The target was the ribosomal silencing factor RsfS from Actinomycetota.

Target sequence: MSATPRATELVRTAAQAAHDKLATDLLAFDVSEQLVITDAFLLCSASNERQVRSVVDEIEDKLREVGAKPVRREGERDGRWVLIDYQDIVVHVQHTEERQFYALERLWRDCPTIDLDLT

Starting minibinder sequence: SEEEIAEARREVEEALEEFNRLAREWKAMTDEEDAKEGYDVAWRGLLRLLAANGRLVELEEAAQ

The predicted pose of the binder on its target:
Amino acid sequence: MSATPRATELVRTAAQAAHDKLATDLLAFDVSEQLVITDAFLLCSASNERQVRSVVDEIEDKLREVGAKPVRREGERDGRWVLIDYQDIVVHVQHTEERQFYALERLWRDCPTIDLDLT
Amino acid sequence: SEEEIAEARREVEEALEEFNRLAREWKAMTDEEDAKEGYDVAWRGLLRLLAANGRLVELEEAAQ
């Protein structure tokens, strides 16, 4: 089973939003066979806390335009990373210095990636 | 240590199995209120998995 067309639409929309705010290291994994609760996992890096907020705000704005609202949001200590649950996808925006970014790439390394078609 | 790394790997594997079990239980729920609670439980399982993986990565990087 692979990520649904809706999940793919959402993750590409979120990735473009992040890209427009100069986020880096954008990777999306099709986790639909590994995780029952969601289809896709997007990783984004930002260089400082203001950029983390800017990326998150833009992602939320653009996903709202296509009818997606967050179910919940989690932030670890001082907002250096944000995890946003959209049910169909999960988005993780983090400082480039955060070790959790490295961990998630390792966790999903055997999952297919989703082409982001960034412009 | 190598022992700490091996234990952290087992914790990741156990957390993944637990998360998948919780998620399957959630998907089997037909009552709307049960499904809301089941989703929250599965989500917490996912957060525990991410934390366990972070500890493993931290230990592996310290060993390099």

All structures and binding outcomes described here were predicted by computer rather than measured.

N20W+N53K, in the first and second helices of the binder respectively, was predicted to disfavor binding relative to the starting design. N20 had grazed target loop residues Q34 and L35, while N53 had hydrogen-bonded to the backbone of target A103 and lain against A103 and L107. The mutant could not be placed reliably on the target, so neither substitution could be singled out. The starting design remained the current lead.

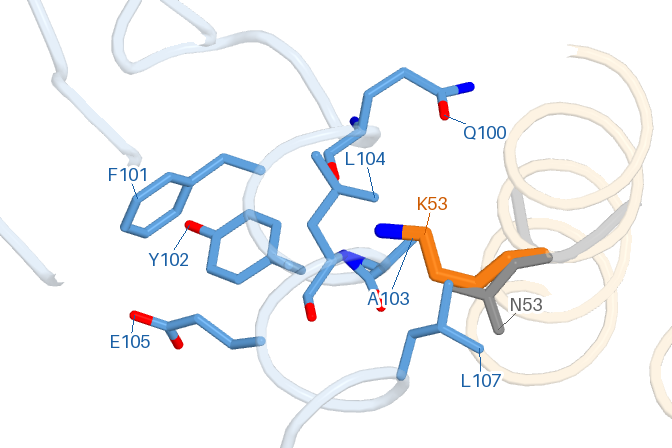
N53K, overlaid on the earlier design's pose near target A103, L104 and L107, with the old side chain in gray, the new one in orange and target residues in blue. Throughout, dashed lines are the polar contacts of just the one model drawn; some don't hold up in repeat predictions, and the text doesn't count them.

Of the current lead and the K27Y+E61W mutant, neither was predicted to be the better binder. Y27 rested on target V36 as the lysine had. W61 stayed against target R99 but gave up the glutamate's salt bridge, which suggested that this charge pair was dispensable or its loss offset. Neither substitution was retained.

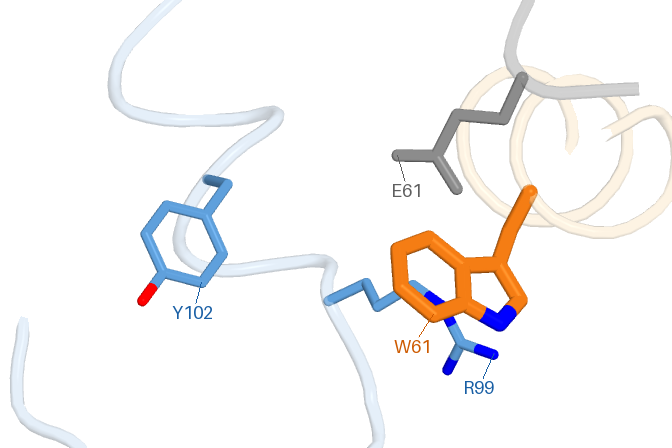
E61W with target R99 and Y102.

With R24I, the binder was expected to grip the target about as tightly as the current lead did. The helix 1 arginine had only brushed target V36, and the isoleucine made no lasting contact. Losses elsewhere, including the salt bridge from binder E61 to target R99, carried no apparent cost. R24 was kept.

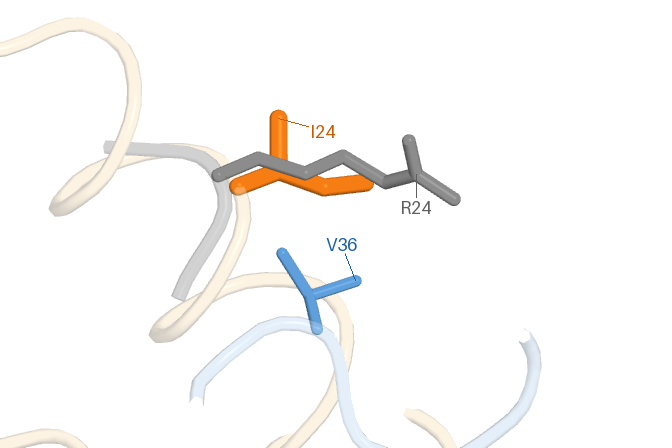
R24I with target V36.

The E58D mutant brought neither gain nor loss in predicted binding and was set aside. Neither acid engaged the target consistently from this helix 2 position, so shortening the side chain presumably had little to disturb.

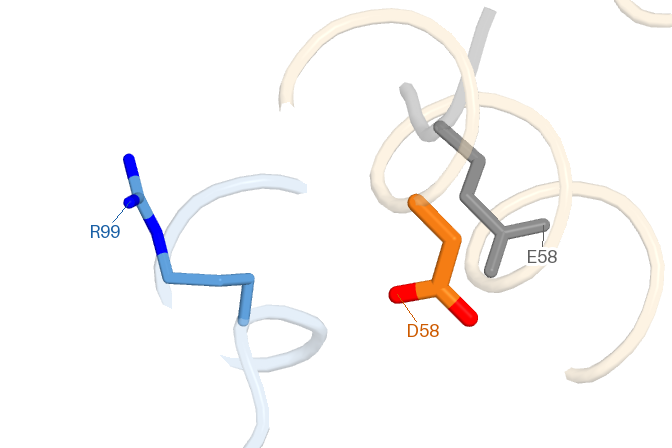
E58D with target R99.

W26Q, in helix 1, had a neutral influence on predicted binding. The tryptophan had leaned on target loop residue I37, whereas the glutamine formed no persistent contact, implying that this hydrophobic contact contributed little. The current lead was unchanged.

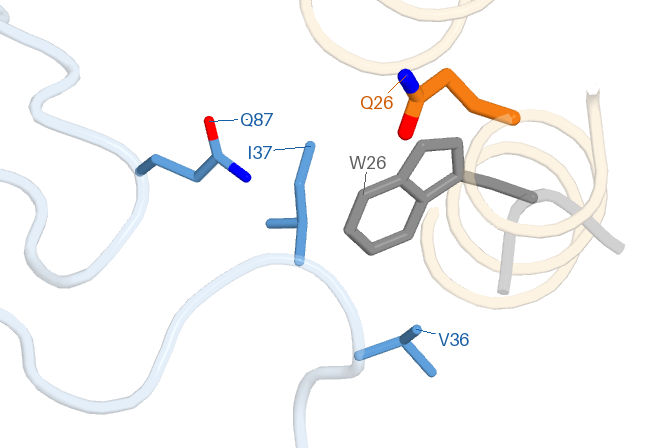
W26Q with target V36, I37 and Q87.

Between the current lead and the G54F mutant, the better predicted binder was the mutant. Glycine had offered the target nothing from this helix 2 position, whereas the phenylalanine ring settled against Q100 in a target helix. The added contact surface probably helped, and replacing glycine may also have steadied the binder's helix. G54F was carried forward in the new lead.

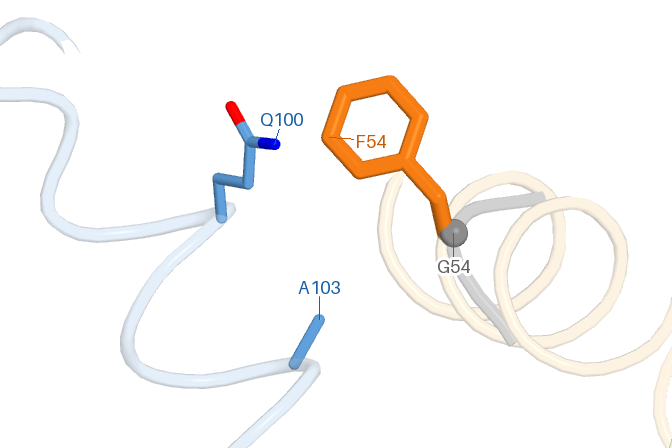
G54F with target Q100 and A103.

Once F19V+A51S was introduced, the binder was predicted to grip the target far more tightly than the current lead did. F19 had pressed against target L35 and I37, which the smaller valine only skimmed; position 51, in helix 2, engaged the target as neither alanine nor serine. Binder W26 lost contact with target V36 and I37, but binder N20 now lay against V36 and hydrogen-bonded to the backbone of target Q34 and V36. Removing the ring may have let helix 1 seat better on this loop, although the substitutions were not tested separately. Both entered the new lead.

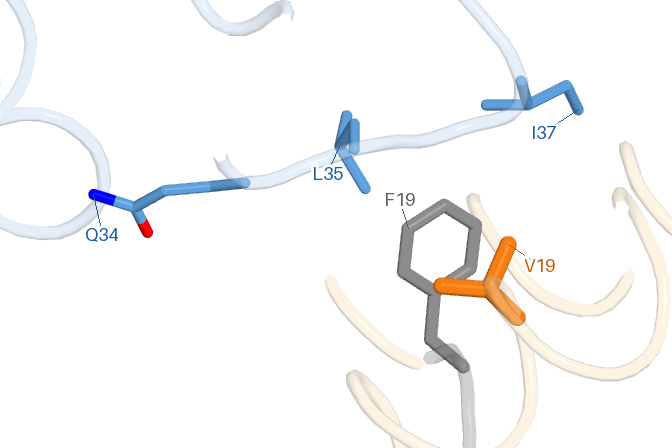
F19V with target Q34, L35 and I37.

The Y39K mutant was predicted to bind less well and was dropped. From helix 2, the tyrosine had covered target I37, D85 and Q87 and hydrogen-bonded to D85. Lysine kept the I37 contact and formed a salt bridge with D85, but brought its positive charge close to target R72. That repulsion may have outweighed the new ion pair.

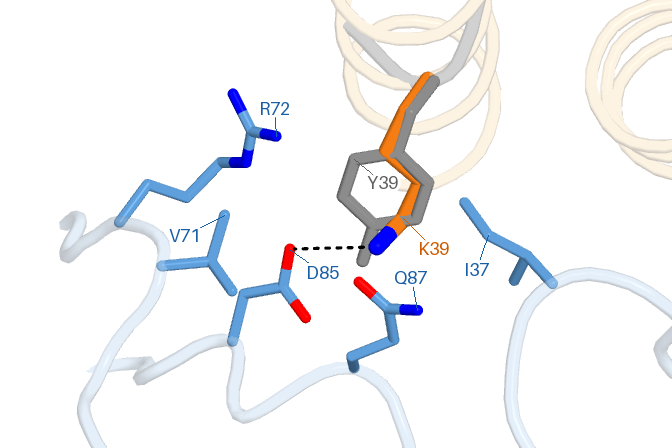
Y39K with target I37, R72, D85 and Q87.

N20F+E61Y, within the binding region, disfavored binding in the prediction and was rejected. F20 still met target V36 but could not reproduce the asparagine's hydrogen bonds to the loop backbone. Y61 lay against target F101, giving up the glutamate's salt bridge to R99 and its hydrogen bond and packing with Y102. The lost loop bonds were a plausible cause, but the two effects could not be separated.

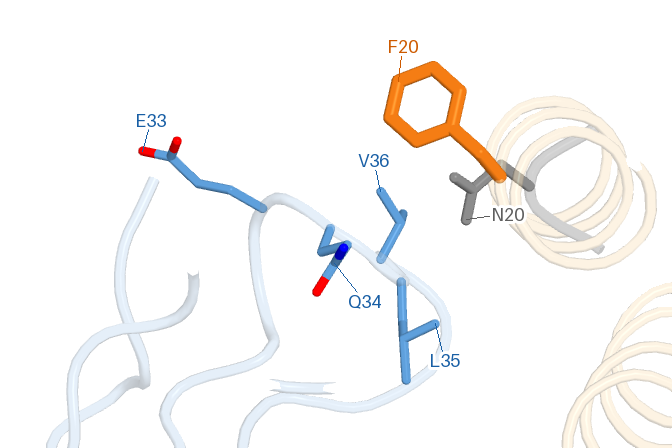
N20F with target Q34, L35 and V36.

Neither the N53Y+E61M mutant nor the current lead emerged as the better predicted binder. Y53 preserved the hydrogen bond to the backbone of target A103, added one to that of Y102, and spread across target Y102, A103, L104, R106 and L107. M61 traded the polar contacts with target R99 and Y102 for contact with F101, and binder F54 shifted from target R99 and Q100 to Y102. Gains and losses may have cancelled, and the pair was not adopted.

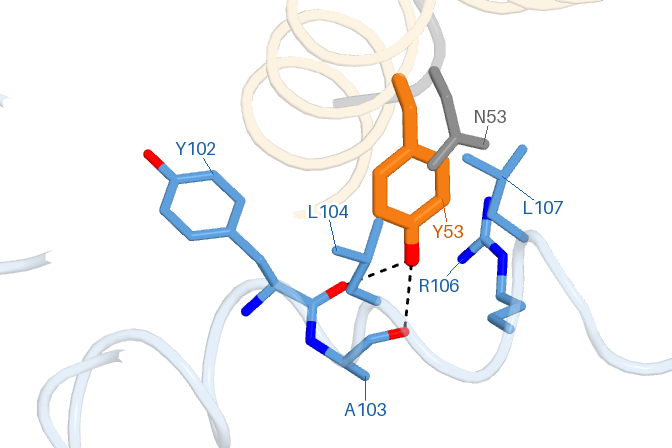
N53Y with target Y102, A103, L104, R106 and L107.

With A42L+E61L, both in helix 2, the binder was expected to hold the target far more loosely than the current lead did. L42 contacted target I37 as the alanine had, but binder A23 lost I37, and binder W26 and Y39 lost target Q87. L61 remained against target R99 and Y102 without the salt bridge or hydrogen bond. Since earlier mutants had lost that bridge without a net penalty, crowding by L42 was the likelier, though unproven, explanation. Both were discarded.

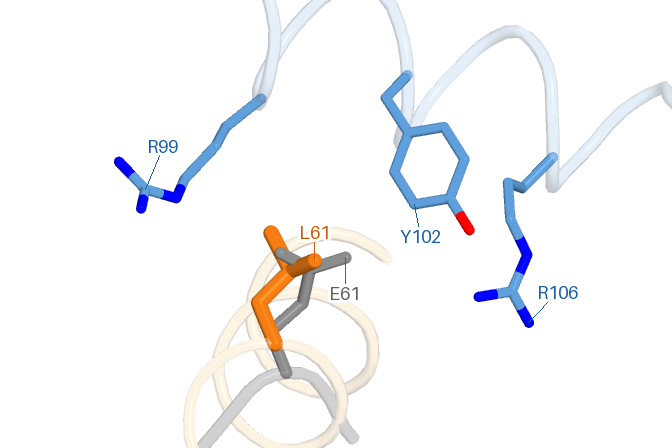
E61L with target R99, Y102 and R106.

The Y39Q+D40E mutant showed no gain and no loss in predicted binding and was not pursued. Q39 replaced the tyrosine's contacts with a hydrogen bond to target Q87, while E40 only grazed target R72, with which the aspartate had formed a salt bridge. Binder W26 and L46 gained contact with target I37, perhaps in compensation. An aromatic ring at position 39 thus appeared nonessential, at least in this pairing.

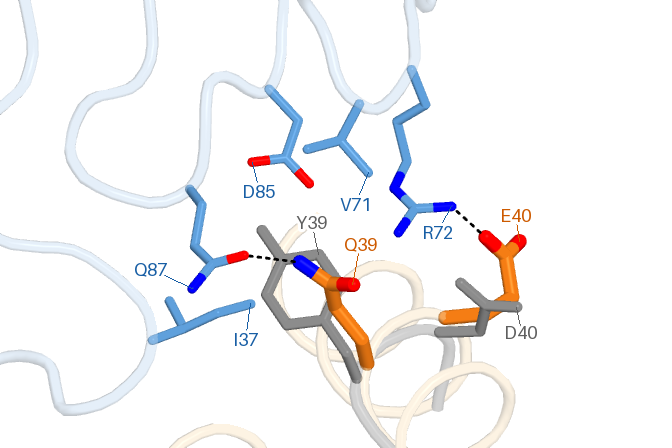
Y39Q+D40E with target I37, R72, D85 and Q87.

E61D, near the end of helix 2, was neutral for predicted binding. The shorter acid lost the hydrogen bond to target Y102 but stayed against that residue and formed salt bridges with both R99 and R106. Either acid seemed to suit this basic patch, and E61 was kept.

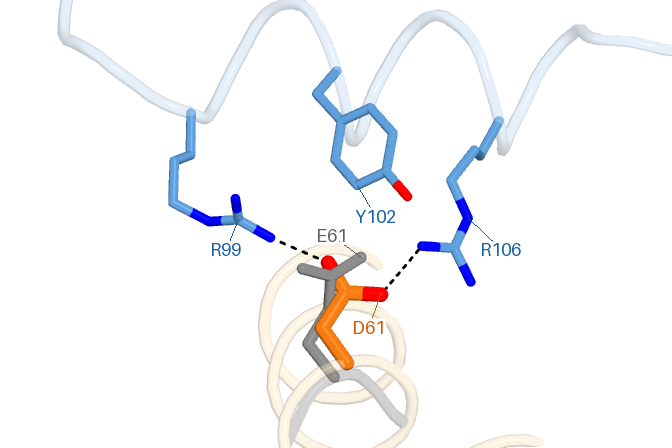
E61D with target R99, Y102 and R106.

Of the A23I mutant and the current lead, the better predicted binder was the lead, by a wide margin. The helix 1 alanine had sat against target V36 and I37, and isoleucine reached L35 as well. However, binder N20 lost its backbone hydrogen bond and packing with V36, and binder R24 also lost V36. The branched side chain probably wedged the helix away from the loop, and it was rejected.

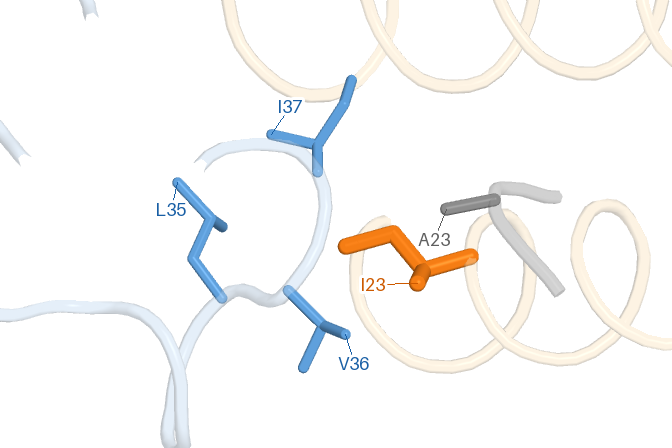
A23I with target L35, V36 and I37.

After N53Q, the binder's predicted grip on the target was about as tight as that of the current lead. The longer amide maintained the hydrogen bond to the backbone of target A103 and the contact with L107, and also rested on A103. Conserving these interactions probably explained the tolerance, despite some reshuffling of neighboring contacts. N53 was retained.

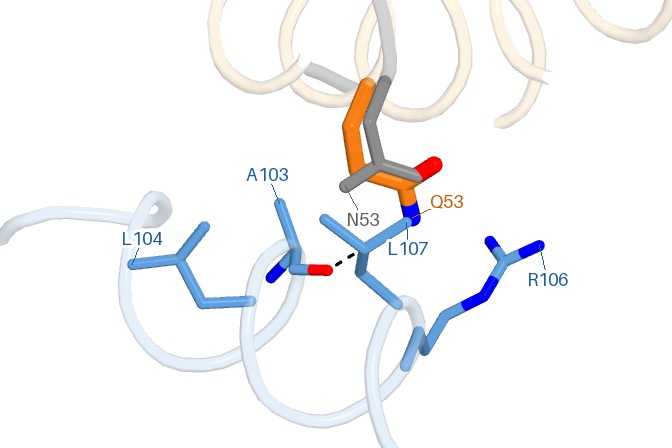
N53Q with target A103, L104, R106 and L107.

The Y39W mutant was predicted to bind far worse and was dropped. Like tyrosine, tryptophan lay against target I37, D85 and Q87 and hydrogen-bonded to D85, and binder L46 even gained contact with I37. The contacts did not explain the decline, although the larger ring may have been harder to accommodate.

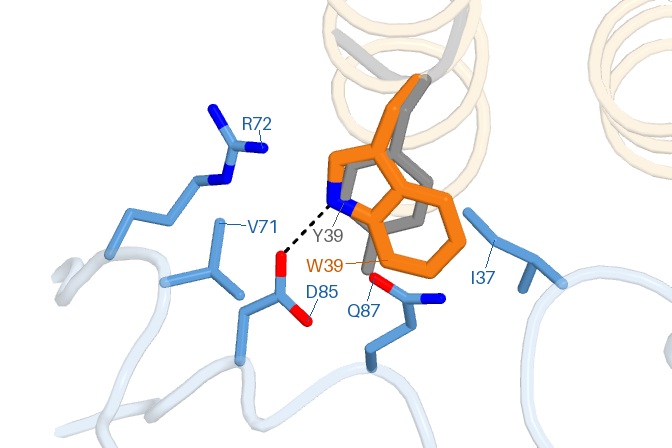
Y39W with target I37, R72, D85 and Q87.

V57L, in helix 2, neither favored nor disfavored predicted binding. Leucine kept the valine's contacts with target A103 and R106 but not with Y102, against which binder E61 also ceased to pack. Either aliphatic side chain appeared adequate, and the current lead stood.

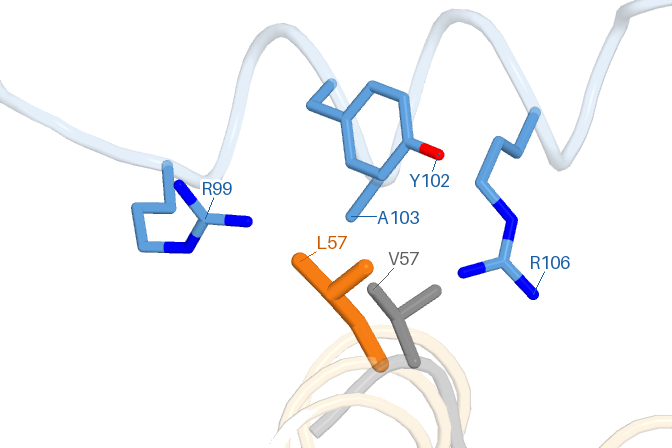
V57L with target Y102, A103 and R106.

Between the L16I mutant and the current lead, the prediction preferred neither. The helix 1 leucine had lightly touched target Q34 and L35, and isoleucine touched only Q34, consistent with a peripheral position. New contacts from binder N20 to target L35 and binder L46 to target I37 brought no evident benefit, and L16 was kept.

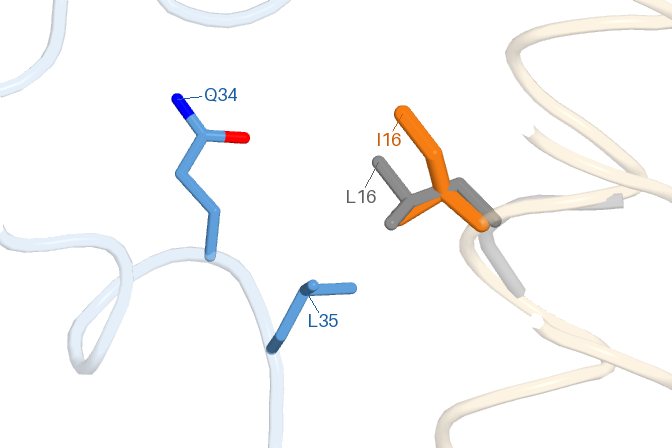
L16I with target Q34 and L35.

With L50I, the binder was expected to hold the target about as tightly as the current lead did. Both isomers reached from helix 2 to target F41, on a strand, and L104, in a helix. This hydrophobic patch seemed indifferent to their branching, and the substitution was not taken up.

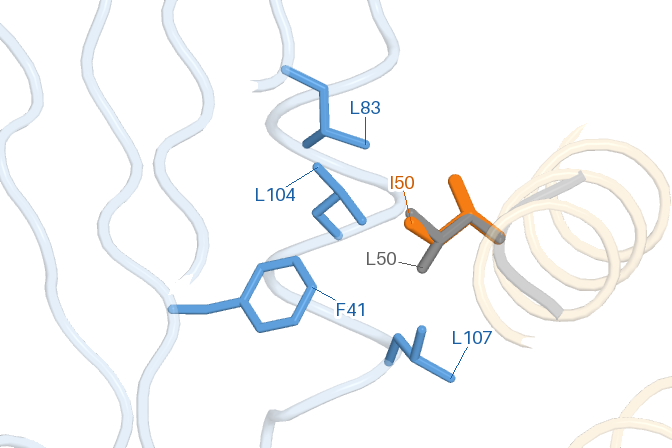
L50I with target F41 and L104.

The best design overall carried F19V+A51S+G54F. It was predicted to bind far better than the starting design, with a confidently modelled interface.

Final minibinder sequence: SEEEIAEARREVEEALEEVNRLAREWKAMTDEEDAKEGYDVAWRGLLRLLSANFRLVELEEAAQ

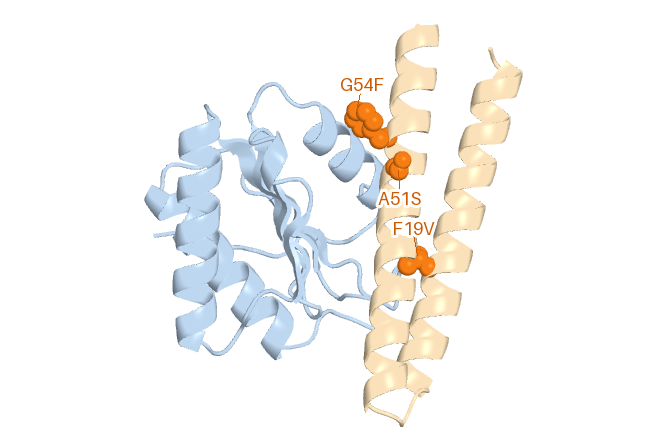
The final complex, with the target in pale blue, the binder in pale orange and side chains that differ from the start as orange spheres.

Taken together, the predictions favored a close fit of binder helix 1 against the target's Q34–I37 loop. This meant a small residue at binder position 23 and an asparagine at 20 to hydrogen-bond with the loop backbone. Valine at 19 accompanied the large gain, though only together with S51. Isoleucine at 23 was strongly disfavored, and aromatics at 20 and leucine at 42 appeared only in double mutants that fared worse.

Against the target's strands, binder W43 spanned R72, E74, L83, D85 and V90 and hydrogen-bonded to E74, while binder L46, L47 and L49 supplied hydrophobic contact with target L35 and F41, E74, and helical L107, respectively; none of these binder positions was varied. At binder position 39 the predictions favored tyrosine, tolerated glutamine alongside D40E, and disfavored both tryptophan and a positive charge near target R72.

Along the target's R99–L107 helical stretch, they favored phenylalanine over glycine at binder position 54, and were compatible with aliphatic side chains at 50 and 57 and with a hydrogen-bond donor at 53 for the A103 backbone (asparagine, glutamine or, alongside E61M, tyrosine). Binder E60 and E61 complemented target R106 and R99, although the charge at 61 did not appear essential. Additional contacts alone did not improve predicted binding, and bulk that disturbed the fit against the loop was best avoided.